# Replacements in an antibody Fv against nuclear transport factor 2

The starting design is an antibody Fv that sits across a helix and neighbouring strands of nuclear transport factor 2 from Dictyostelium discoideum. Every structure here is computed, and every outcome comes from comparing predicted interfaces, with nothing measured.

Target: MQSVDPQVVGVGKQFVEHYYGIFDSNRAGLTQIYQQQTTLTWEGKFLSGADAIVKHIVELPFQQTNRKINSIDCQQTYQPGIMITVTGTLIIDGEAKNQLKFVQVFNLASNNGSFLLINDFFRLVLD

Starting design: VH: EVQLVQSGAEVKKPGESLKISCKASGYSFTSYWINWVRQMPGKGLEWMGRIYPGDSDTNYAGKFKDQVTISADKSISTAYLQWSSLKASDTAMYYCARHYDDSSGYFDYWGQGTLVTVSS VL: DIQMTQSPSSLSASVGDRVTITCRASQDIRNYLNWYQQKPGKAPKLLIYDASYLETGVPSRFSGSGSGTDFTFTISSLQPEDIATYYCQQYKNLPYTFGQGTKVEIK

Co-folded model of the target and the binder:
Amino acid sequence: MQSVDPQVVGVGKQFVEHYYGIFDSNRAGLTQIYQQQTTLTWEGKFLSGADAIVKHIVELPFQQTNRKINSIDCQQTYQPGIMITVTGTLIIDGEAKNQLKFVQVFNLASNNGSFLLINDFFRLVLD
Amino acid sequence: EVQLVQSGAEVKKPGESLKISCKASGYSFTSYWINWVRQMPGKGLEWMGRIYPGDSDTNYAGKFKDQVTISADKSISTAYLQWSSLKASDTAMYYCARHYDDSSGYFDYWGQGTLVTVSS
Amino acid sequence: DIQMTQSPSSLSASVGDRVTITCRASQDIRNYLNWYQQKPGKAPKLLIYDASYLETGVPSRFSGSGSGTDFTFTISSLQPEDIATYYCQQYKNLPYTFGQGTKVEIK
Repeated sequence: MQSVDPQVVGVGKQFVEHYYGIFDSNRAGLTQIYQQQTTLTWEGKFLSGADAIVKHIVELPFQQTNRKINSIDCQQTYQPGIMITVTGTLIIDGEAKNQLKFVQVFNLASNNGSFLLINDFFRLVLD
Repeated sequence: EVQLVQSGAEVKKPGESLKISCKASGYSFTSYWINWVRQMPGKGLEWMGRIYPGDSDTNYAGKFKDQVTISADKSISTAYLQWSSLKASDTAMYYCARHYDDSSGYFDYWGQGTLVTVSS
Repeated sequence: DIQMTQSPSSLSASVGDRVTITCRASQDIRNYLNWYQQKPGKAPKLLIYDASYLETGVPSRFSGSGSGTDFTFTISSLQPEDIATYYCQQYKNLPYTFGQGTKVEIK
């Protein structure tokens, strides 16, 4: 049976829980995760660097977010690193009927025994 | 540190109501599913249902639907399992447990259990 | 509902023995299967998720394999602290369901 390395899966799932824990509690805290070399595409808008990315996220017209996670898929990349795909439902401002399906892709690069977020893609999934 | 702390043991009579609790700490309560699992004396584990406290979305196993109510109070990070009229067959250990996402429906943290005894 | 059938219902083995427990699903659940250990008087503890991945801190003598409908849980060398009841659990579909359990004892 073919399977992904458990260490890759563990690191990827831990990253997702950590990232959304910060995003959903205090978005300004994402300065701890985004790097100078990180790029984000948010609903088609390209942003480069931690300052621009965190500013964009903090200024989103949301007060409170939560999300029900549907899936987290992780794979090792060649550099090495970890590619992570997340699907779920974003709940905005505590209103159950304001639920938006989303997909987010994270690319983590290995760096001296740890992982850095290098690429980030966020998309609402509209019907 | 993630903890799920359940309310203490209960001794009740048939027909009485009961609400037991599961208080969460050390993580974002509204972002994880809380599950209730029953274990009758000397028996195995049975999943009863779950709630997502972020929007109160609930799911029940068919045999427990309309027999119990699962709810949550976000302001105190607490989930509840509730009976309106207990039966002797409700005598069991009840566990709460959390999971993060549906593609990894494993329960990584469990409460210590609440023993409910229903006898006349 | 997806039914999970464990075999055997109980077993007795000596310290150092290889122990094998099987779990069969009533329909294809791919690898959406977890294994839990429950010691007497304690809450269950996750050992293995997604059929084959060890949870952090779980000793390497525990392993899992299988996909589809047939799954195997193995203790390569039984230790005294492994006396417990072991449960498989599927999460492919709601309701989540557990096997009946396999009680492991030292003879």

H: and L: mark the binder's heavy and light chains, and residues without a prefix belong to the target. Numbering is sequential along each chain and follows no antibody scheme.

CDR-H3 spans the site. H:Tyr100 rests against helical Glu17 and strand residues Ile69 and Ile72, H:Asp102 and H:Ser103 pair with the strand's backbone, and H:Ser104 hydrogen-bonds to Lys13. H:Trp33 and H:Tyr52 lie against Lys68, which forms salt bridges with H:Asp55 and H:Asp57. CDR-H1 hydrogen-bonds to Asn66 and Glu17, while L:Tyr53 meets Val4, Pro6 and Val9.

## Trial 1: H:Tyr100 to Trp

On this prediction, H:Tyr100 to Trp would make binding far weaker. Tyrosine fits against Glu17, Ile69 and Ile72, whereas the variant cannot be placed reliably. The larger indole probably does not fit between helix and strand.

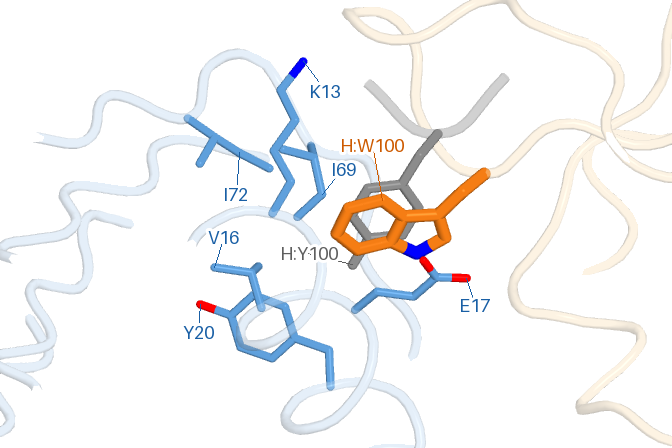
H:Tyr100 to Trp near Glu17, Ile69 and Ile72, with the old side chain gray, the new one orange and target residues blue. These views use one predicted model apiece and draw its polar contacts as dashes; the text goes by what most predictions agree on, which may be fewer bonds.

## Trial 2: H:Asp102 to Glu, H:Tyr106 to Trp

Per the model, H:Asp102 to Glu with H:Tyr106 to Trp probably impairs recognition severely. In the reference, still the starting design, H:Asp102 pairs with the Ile69 backbone and H:Tyr106 grazes Lys13. Enlarging both leaves no dependable pose, and this trial cannot separate their effects.

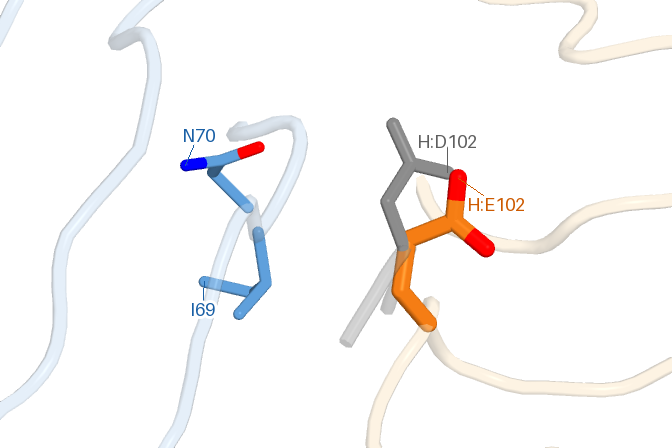
H:Asp102 to Glu beside Ile69 and Asn70.

## Trial 3: H:Ser56 to Arg, L:Lys92 to Asp, L:Leu94 to Tyr

If we introduce H:Ser56 to Arg, L:Lys92 to Asp and L:Leu94 to Tyr, we expect slightly looser binding. None of these positions touches the target consistently, before or after, so contacts do not explain the small loss.

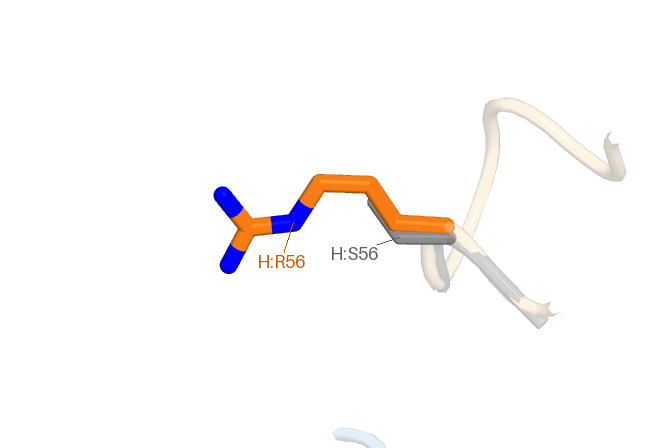
H:Ser56 to Arg, with no target residue near enough to draw.

## Trial 4: H:Asp101 to Asn, H:Ser103 to Asn

On this prediction, H:Asp101 to Asn and H:Ser103 to Asn would weaken binding greatly. The aspartate lies against Ile69 and Ile72, and the serine hydrogen-bonds to the Asn70 and Ile72 backbone. The variant has no convincing placement, perhaps because of lost charge or crowding at the strand.

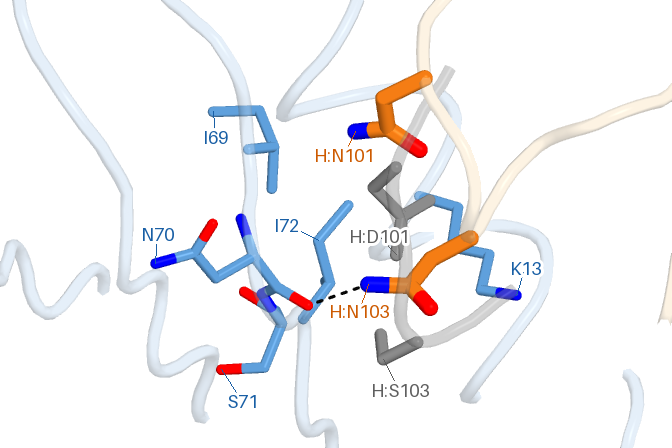
H:Asp101 to Asn and H:Ser103 to Asn near Lys13 and Ile69 through Ile72.

## Trial 5: H:Ser28 to Arg, H:Ser104 to Trp

Per the model, H:Ser28 to Arg with H:Ser104 to Trp probably enhances recognition, and this design becomes the reference. Where H:Ser28 has no lasting contact, the long arginine reaches Asp24 and Ser25 and hydrogen-bonds to the backbone of Asp24 and Thr65. H:Trp104 exchanges serine's Lys13 bond for one to that residue's backbone and covers Lys13, Val16, Glu17, Ile69 and Ile72, plausibly burying nonpolar surface.

The pose shifts, bringing H:Asp101 against Lys68 and breaking the bonds from H:Ser31 to Asn66 and H:Asp55 to Gln99. The credit belongs to the pair of replacements.

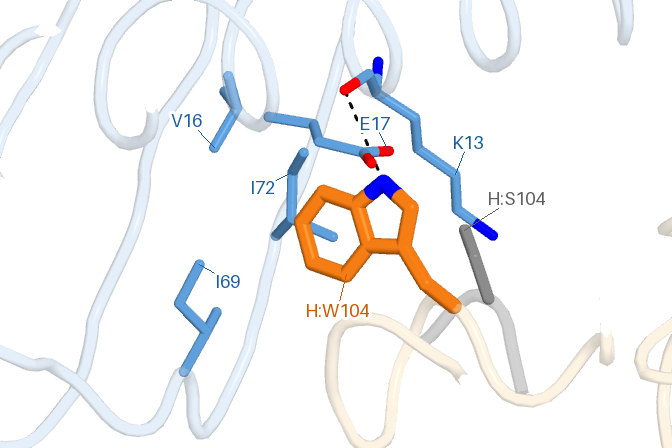
H:Ser104 to Trp among Lys13, Val16, Glu17, Ile69 and Ile72, with the old binder laid onto the new pose.

## Trial 6: H:Ser103 to Asp

If we introduce H:Ser103 to Asp, predicted binding loosens slightly. Its backbone still hydrogen-bonds to Lys13, and the new residue touches Ile72. The cost of placing a carboxylate beside a nonpolar side chain may outweigh that contact.

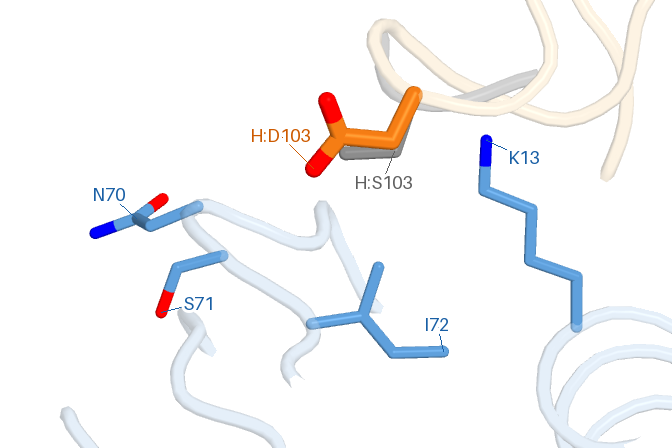
H:Ser103 to Asp near Lys13, Asn70, Ser71 and Ile72.

## Trial 7: H:Ser31 to Asn, H:Trp104 to Thr

On this prediction, H:Ser31 to Asn with H:Trp104 to Thr would make binding weaker. Asparagine turns glancing contacts with Asp24 and Asn66 into hydrogen bonds, but threonine only brushes Lys13. Losing the indole's broad packing probably outweighs the polar gains, although neither replacement is isolated.

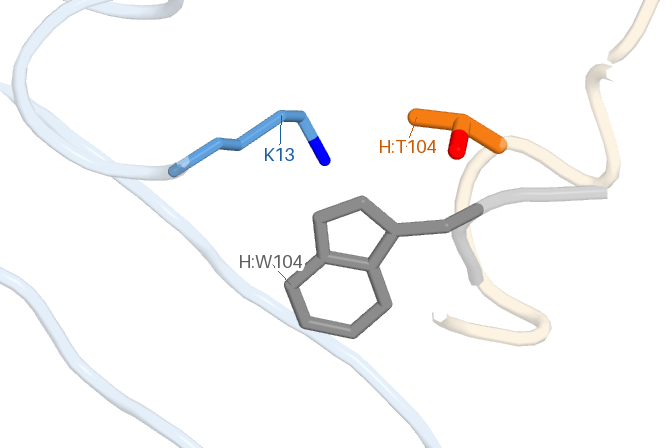
H:Trp104 to Thr beside Lys13, with the old binder laid onto the new pose.

## Trial 8: H:Ser31 to His, L:Tyr53 to Asn

Per the model, H:Ser31 to His with L:Tyr53 to Asn probably impairs recognition sharply. In the reference, H:Ser31 skims Asp24 and Asn66, and L:Tyr53 rests on Gln7 and Gly10. No reliable complex emerges, possibly through crowding by histidine, loss of the tyrosine ring, or both.

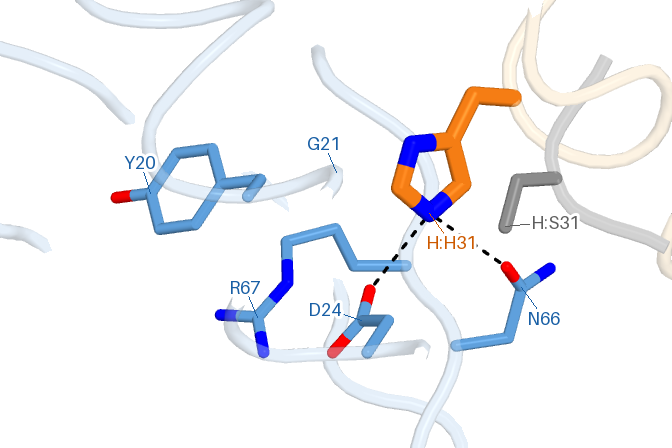
H:Ser31 to His near Tyr20, Asp24, Asn66 and Arg67.

## Trial 9: H:Arg50 to Ile, H:Gly54 to Asn, H:Trp104 to Ser

With H:Arg50 to Ile, H:Gly54 to Asn and H:Trp104 to Ser, we expect far looser binding. The indole is gone and the pose becomes uncertain. Yet the starting design docks with H:Ser104, so the other replacements may contribute. H:Arg50 has no stable target contact and H:Gly54 only grazes Asn66 and Gly94, but both could help shape CDR-H2.

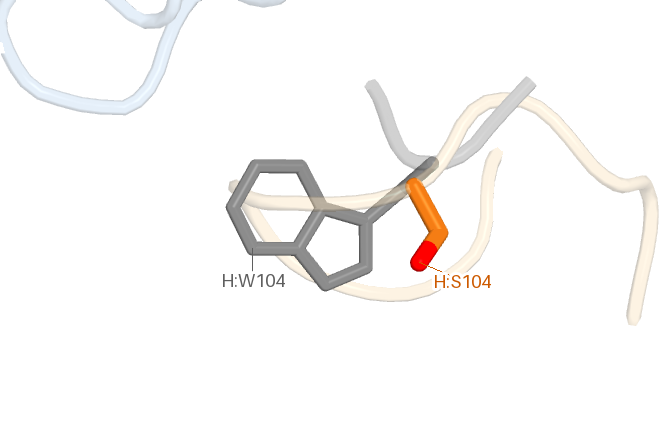
H:Trp104 to Ser, with the old binder laid onto the new pose and no target residue near enough to draw.

## Trial 10: H:Ser31 to Asn, H:Ser103 to Thr, H:Gly105 to Ala, L:Asp50 to Tyr

On this prediction, H:Ser31 to Asn, H:Ser103 to Thr, H:Gly105 to Ala and L:Asp50 to Tyr would make binding slightly stronger. All four enter the reference.

H:Asn31 reaches further than serine, hydrogen-bonding to Asp24 and the Arg67 backbone. H:Thr103 trades a bond with Lys13 for bonds to the Asn70 and Ile72 backbone, and H:Tyr52 gains contacts with Arg67, Lys68 and Ile91. H:Ala105 makes no lasting contact, while L:Tyr50 gives up aspartate's salt bridge to Lys13. These gains and losses may nearly cancel.

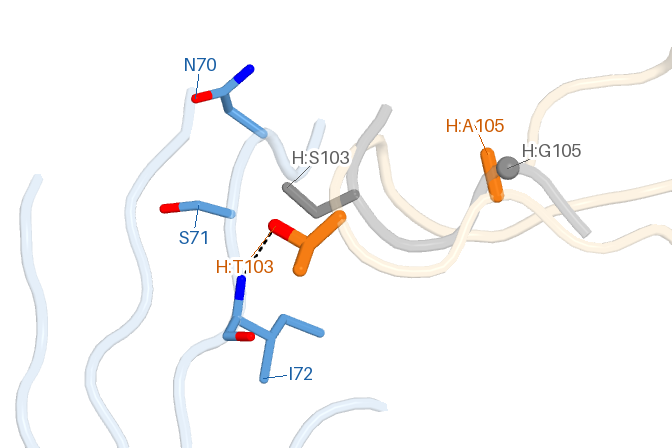
H:Ser103 to Thr and H:Gly105 to Ala with Asn70, Ser71 and Ile72, the old binder laid onto the new pose.

## Trial 11: H:Thr103 to Ser, H:Ala105 to Gly, L:Glu55 to Gln

Per the model, H:Thr103 to Ser, H:Ala105 to Gly and L:Glu55 to Gln probably leave recognition intact, and the reference stays. Serine, also small and bearing a hydroxyl, keeps threonine's strand bonds and touches Ser71. The other positions have no consistent contact in either form.

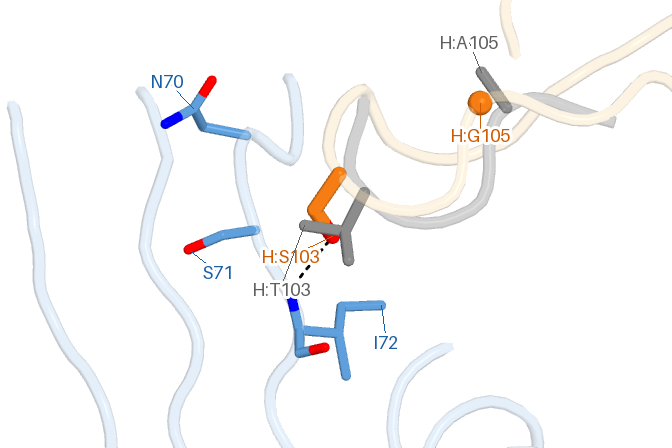
H:Thr103 to Ser and H:Ala105 to Gly with Asn70, Ser71 and Ile72.

## Trial 12: H:Asp102 to Glu, H:Thr103 to Ser

If we introduce H:Asp102 to Glu and H:Thr103 to Ser, modelled binding holds steady, and neither is kept. Glutamate retains the Asn70 contacts and adds backbone pairing with Ile69, while serine again touches Ser71. Extra contacts evidently need not improve a design.

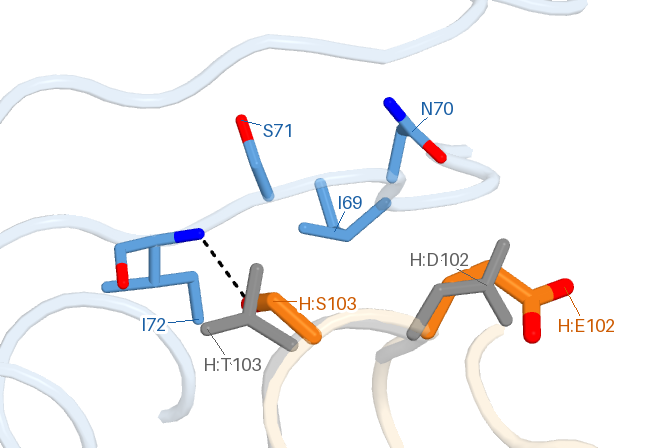
H:Asp102 to Glu and H:Thr103 to Ser along Ile69 through Ile72.

## Trial 13: H:Thr103 to Ser, L:Tyr50 to Trp

On this prediction, H:Thr103 to Ser with L:Tyr50 to Trp would leave binding about the same, so the reference stands. Serine preserves the strand bonds. Tryptophan newly reaches Met1, but a chain terminus is often mobile and may offer little support.

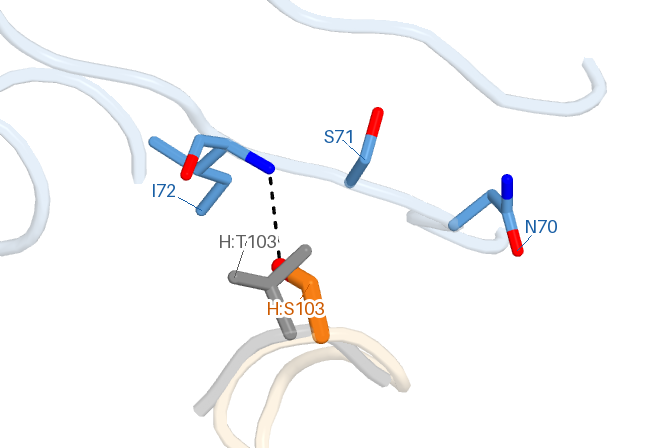
H:Thr103 to Ser beside Asn70, Ser71 and Ile72.

## Trial 14: H:Asp102 to Glu

Per the model, H:Asp102 to Glu alone probably enhances recognition, and it joins the reference. Both acids lie against Asn70 and pair with its backbone, so the contacts do not explain the gain.

This design differs from that of trial 12 only in keeping H:Thr103, which suggests that glutamate benefits from threonine as its neighbour. The loss in trial 2 may then reflect H:Tyr106 to Trp or the earlier sequence context.

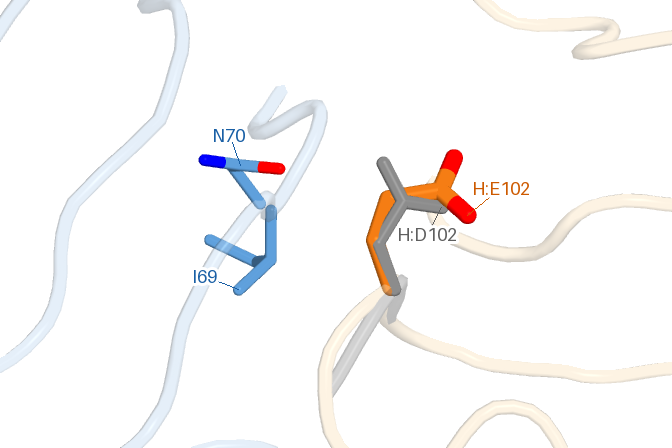
H:Asp102 to Glu beside Ile69 and Asn70.

## Trial 15: H:Thr30 to Lys

If we introduce H:Thr30 to Lys, we expect steady binding, and threonine stays. Lysine loses the hydrogen bond to Asn66 and only brushes that residue and Gln64, suggesting that this bond contributes little.

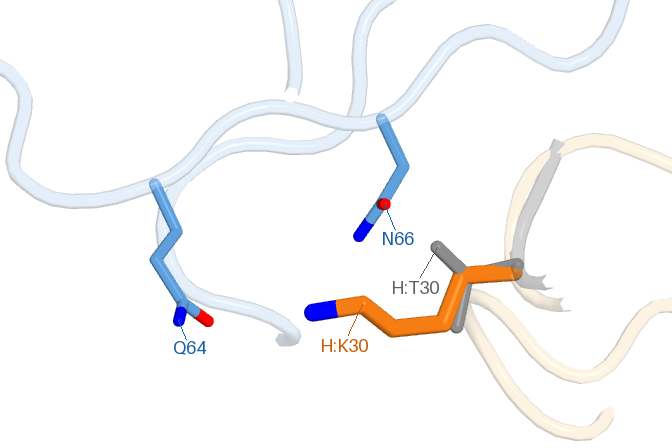
H:Thr30 to Lys near Gln64 and Asn66.

## The resulting design and the target's preferences

The best design is that of trial 14, with a confidently modelled interface and far better predicted binding than the start. It carries H:Arg28, H:Asn31, H:Glu102, H:Thr103, H:Trp104, H:Ala105 and L:Tyr50.

Final design: VH: EVQLVQSGAEVKKPGESLKISCKASGYRFTNYWINWVRQMPGKGLEWMGRIYPGDSDTNYAGKFKDQVTISADKSISTAYLQWSSLKASDTAMYYCARHYDETWAYFDYWGQGTLVTVSS VL: DIQMTQSPSSLSASVGDRVTITCRASQDIRNYLNWYQQKPGKAPKLLIYYASYLETGVPSRFSGSGSGTDFTFTISSLQPEDIATYYCQQYKNLPYTFGQGTKVEIK

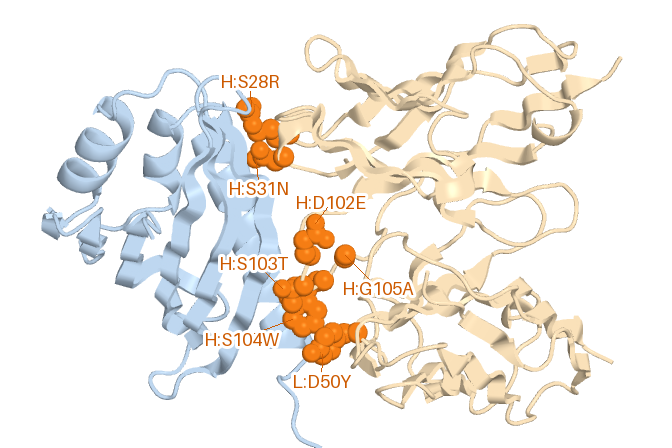
The final complex, with the target pale blue, the binder pale orange and side chains that differ from the start as orange spheres.

The predictions favor a CDR-H3 that pairs with the strand around Asn70 and sets aromatic rings against the helix. H:Glu102 and the small, hydroxyl-bearing H:Thr103 supply the pairing. H:Tyr100 fits against Val16, Glu17, Ile69 and Ile72, and acidic H:Asp101 forms a salt bridge with Lys13. In the final model, bulky H:Trp104 covers Val9 and Lys13 and hydrogen-bonds to the Ile72 backbone.

Near Asp24, the favored designs carry the long H:Arg28 and the amide of H:Asn31, although neither is tested alone. Lys68 keeps its aromatic partners, H:Trp33 and H:Tyr52, and its acidic ones, H:Asp55 and H:Asp57, none of them varied. L:Tyr53 supplies a ring against Pro6 and Val9.

The predictions disfavor H:Tyr100 to Trp and, mildly, H:Ser103 to Asp. They also disfavor the combinations that shrink H:Trp104 or L:Tyr53, enlarge H:Tyr106, or introduce H:Asn101 and H:Asn103 together.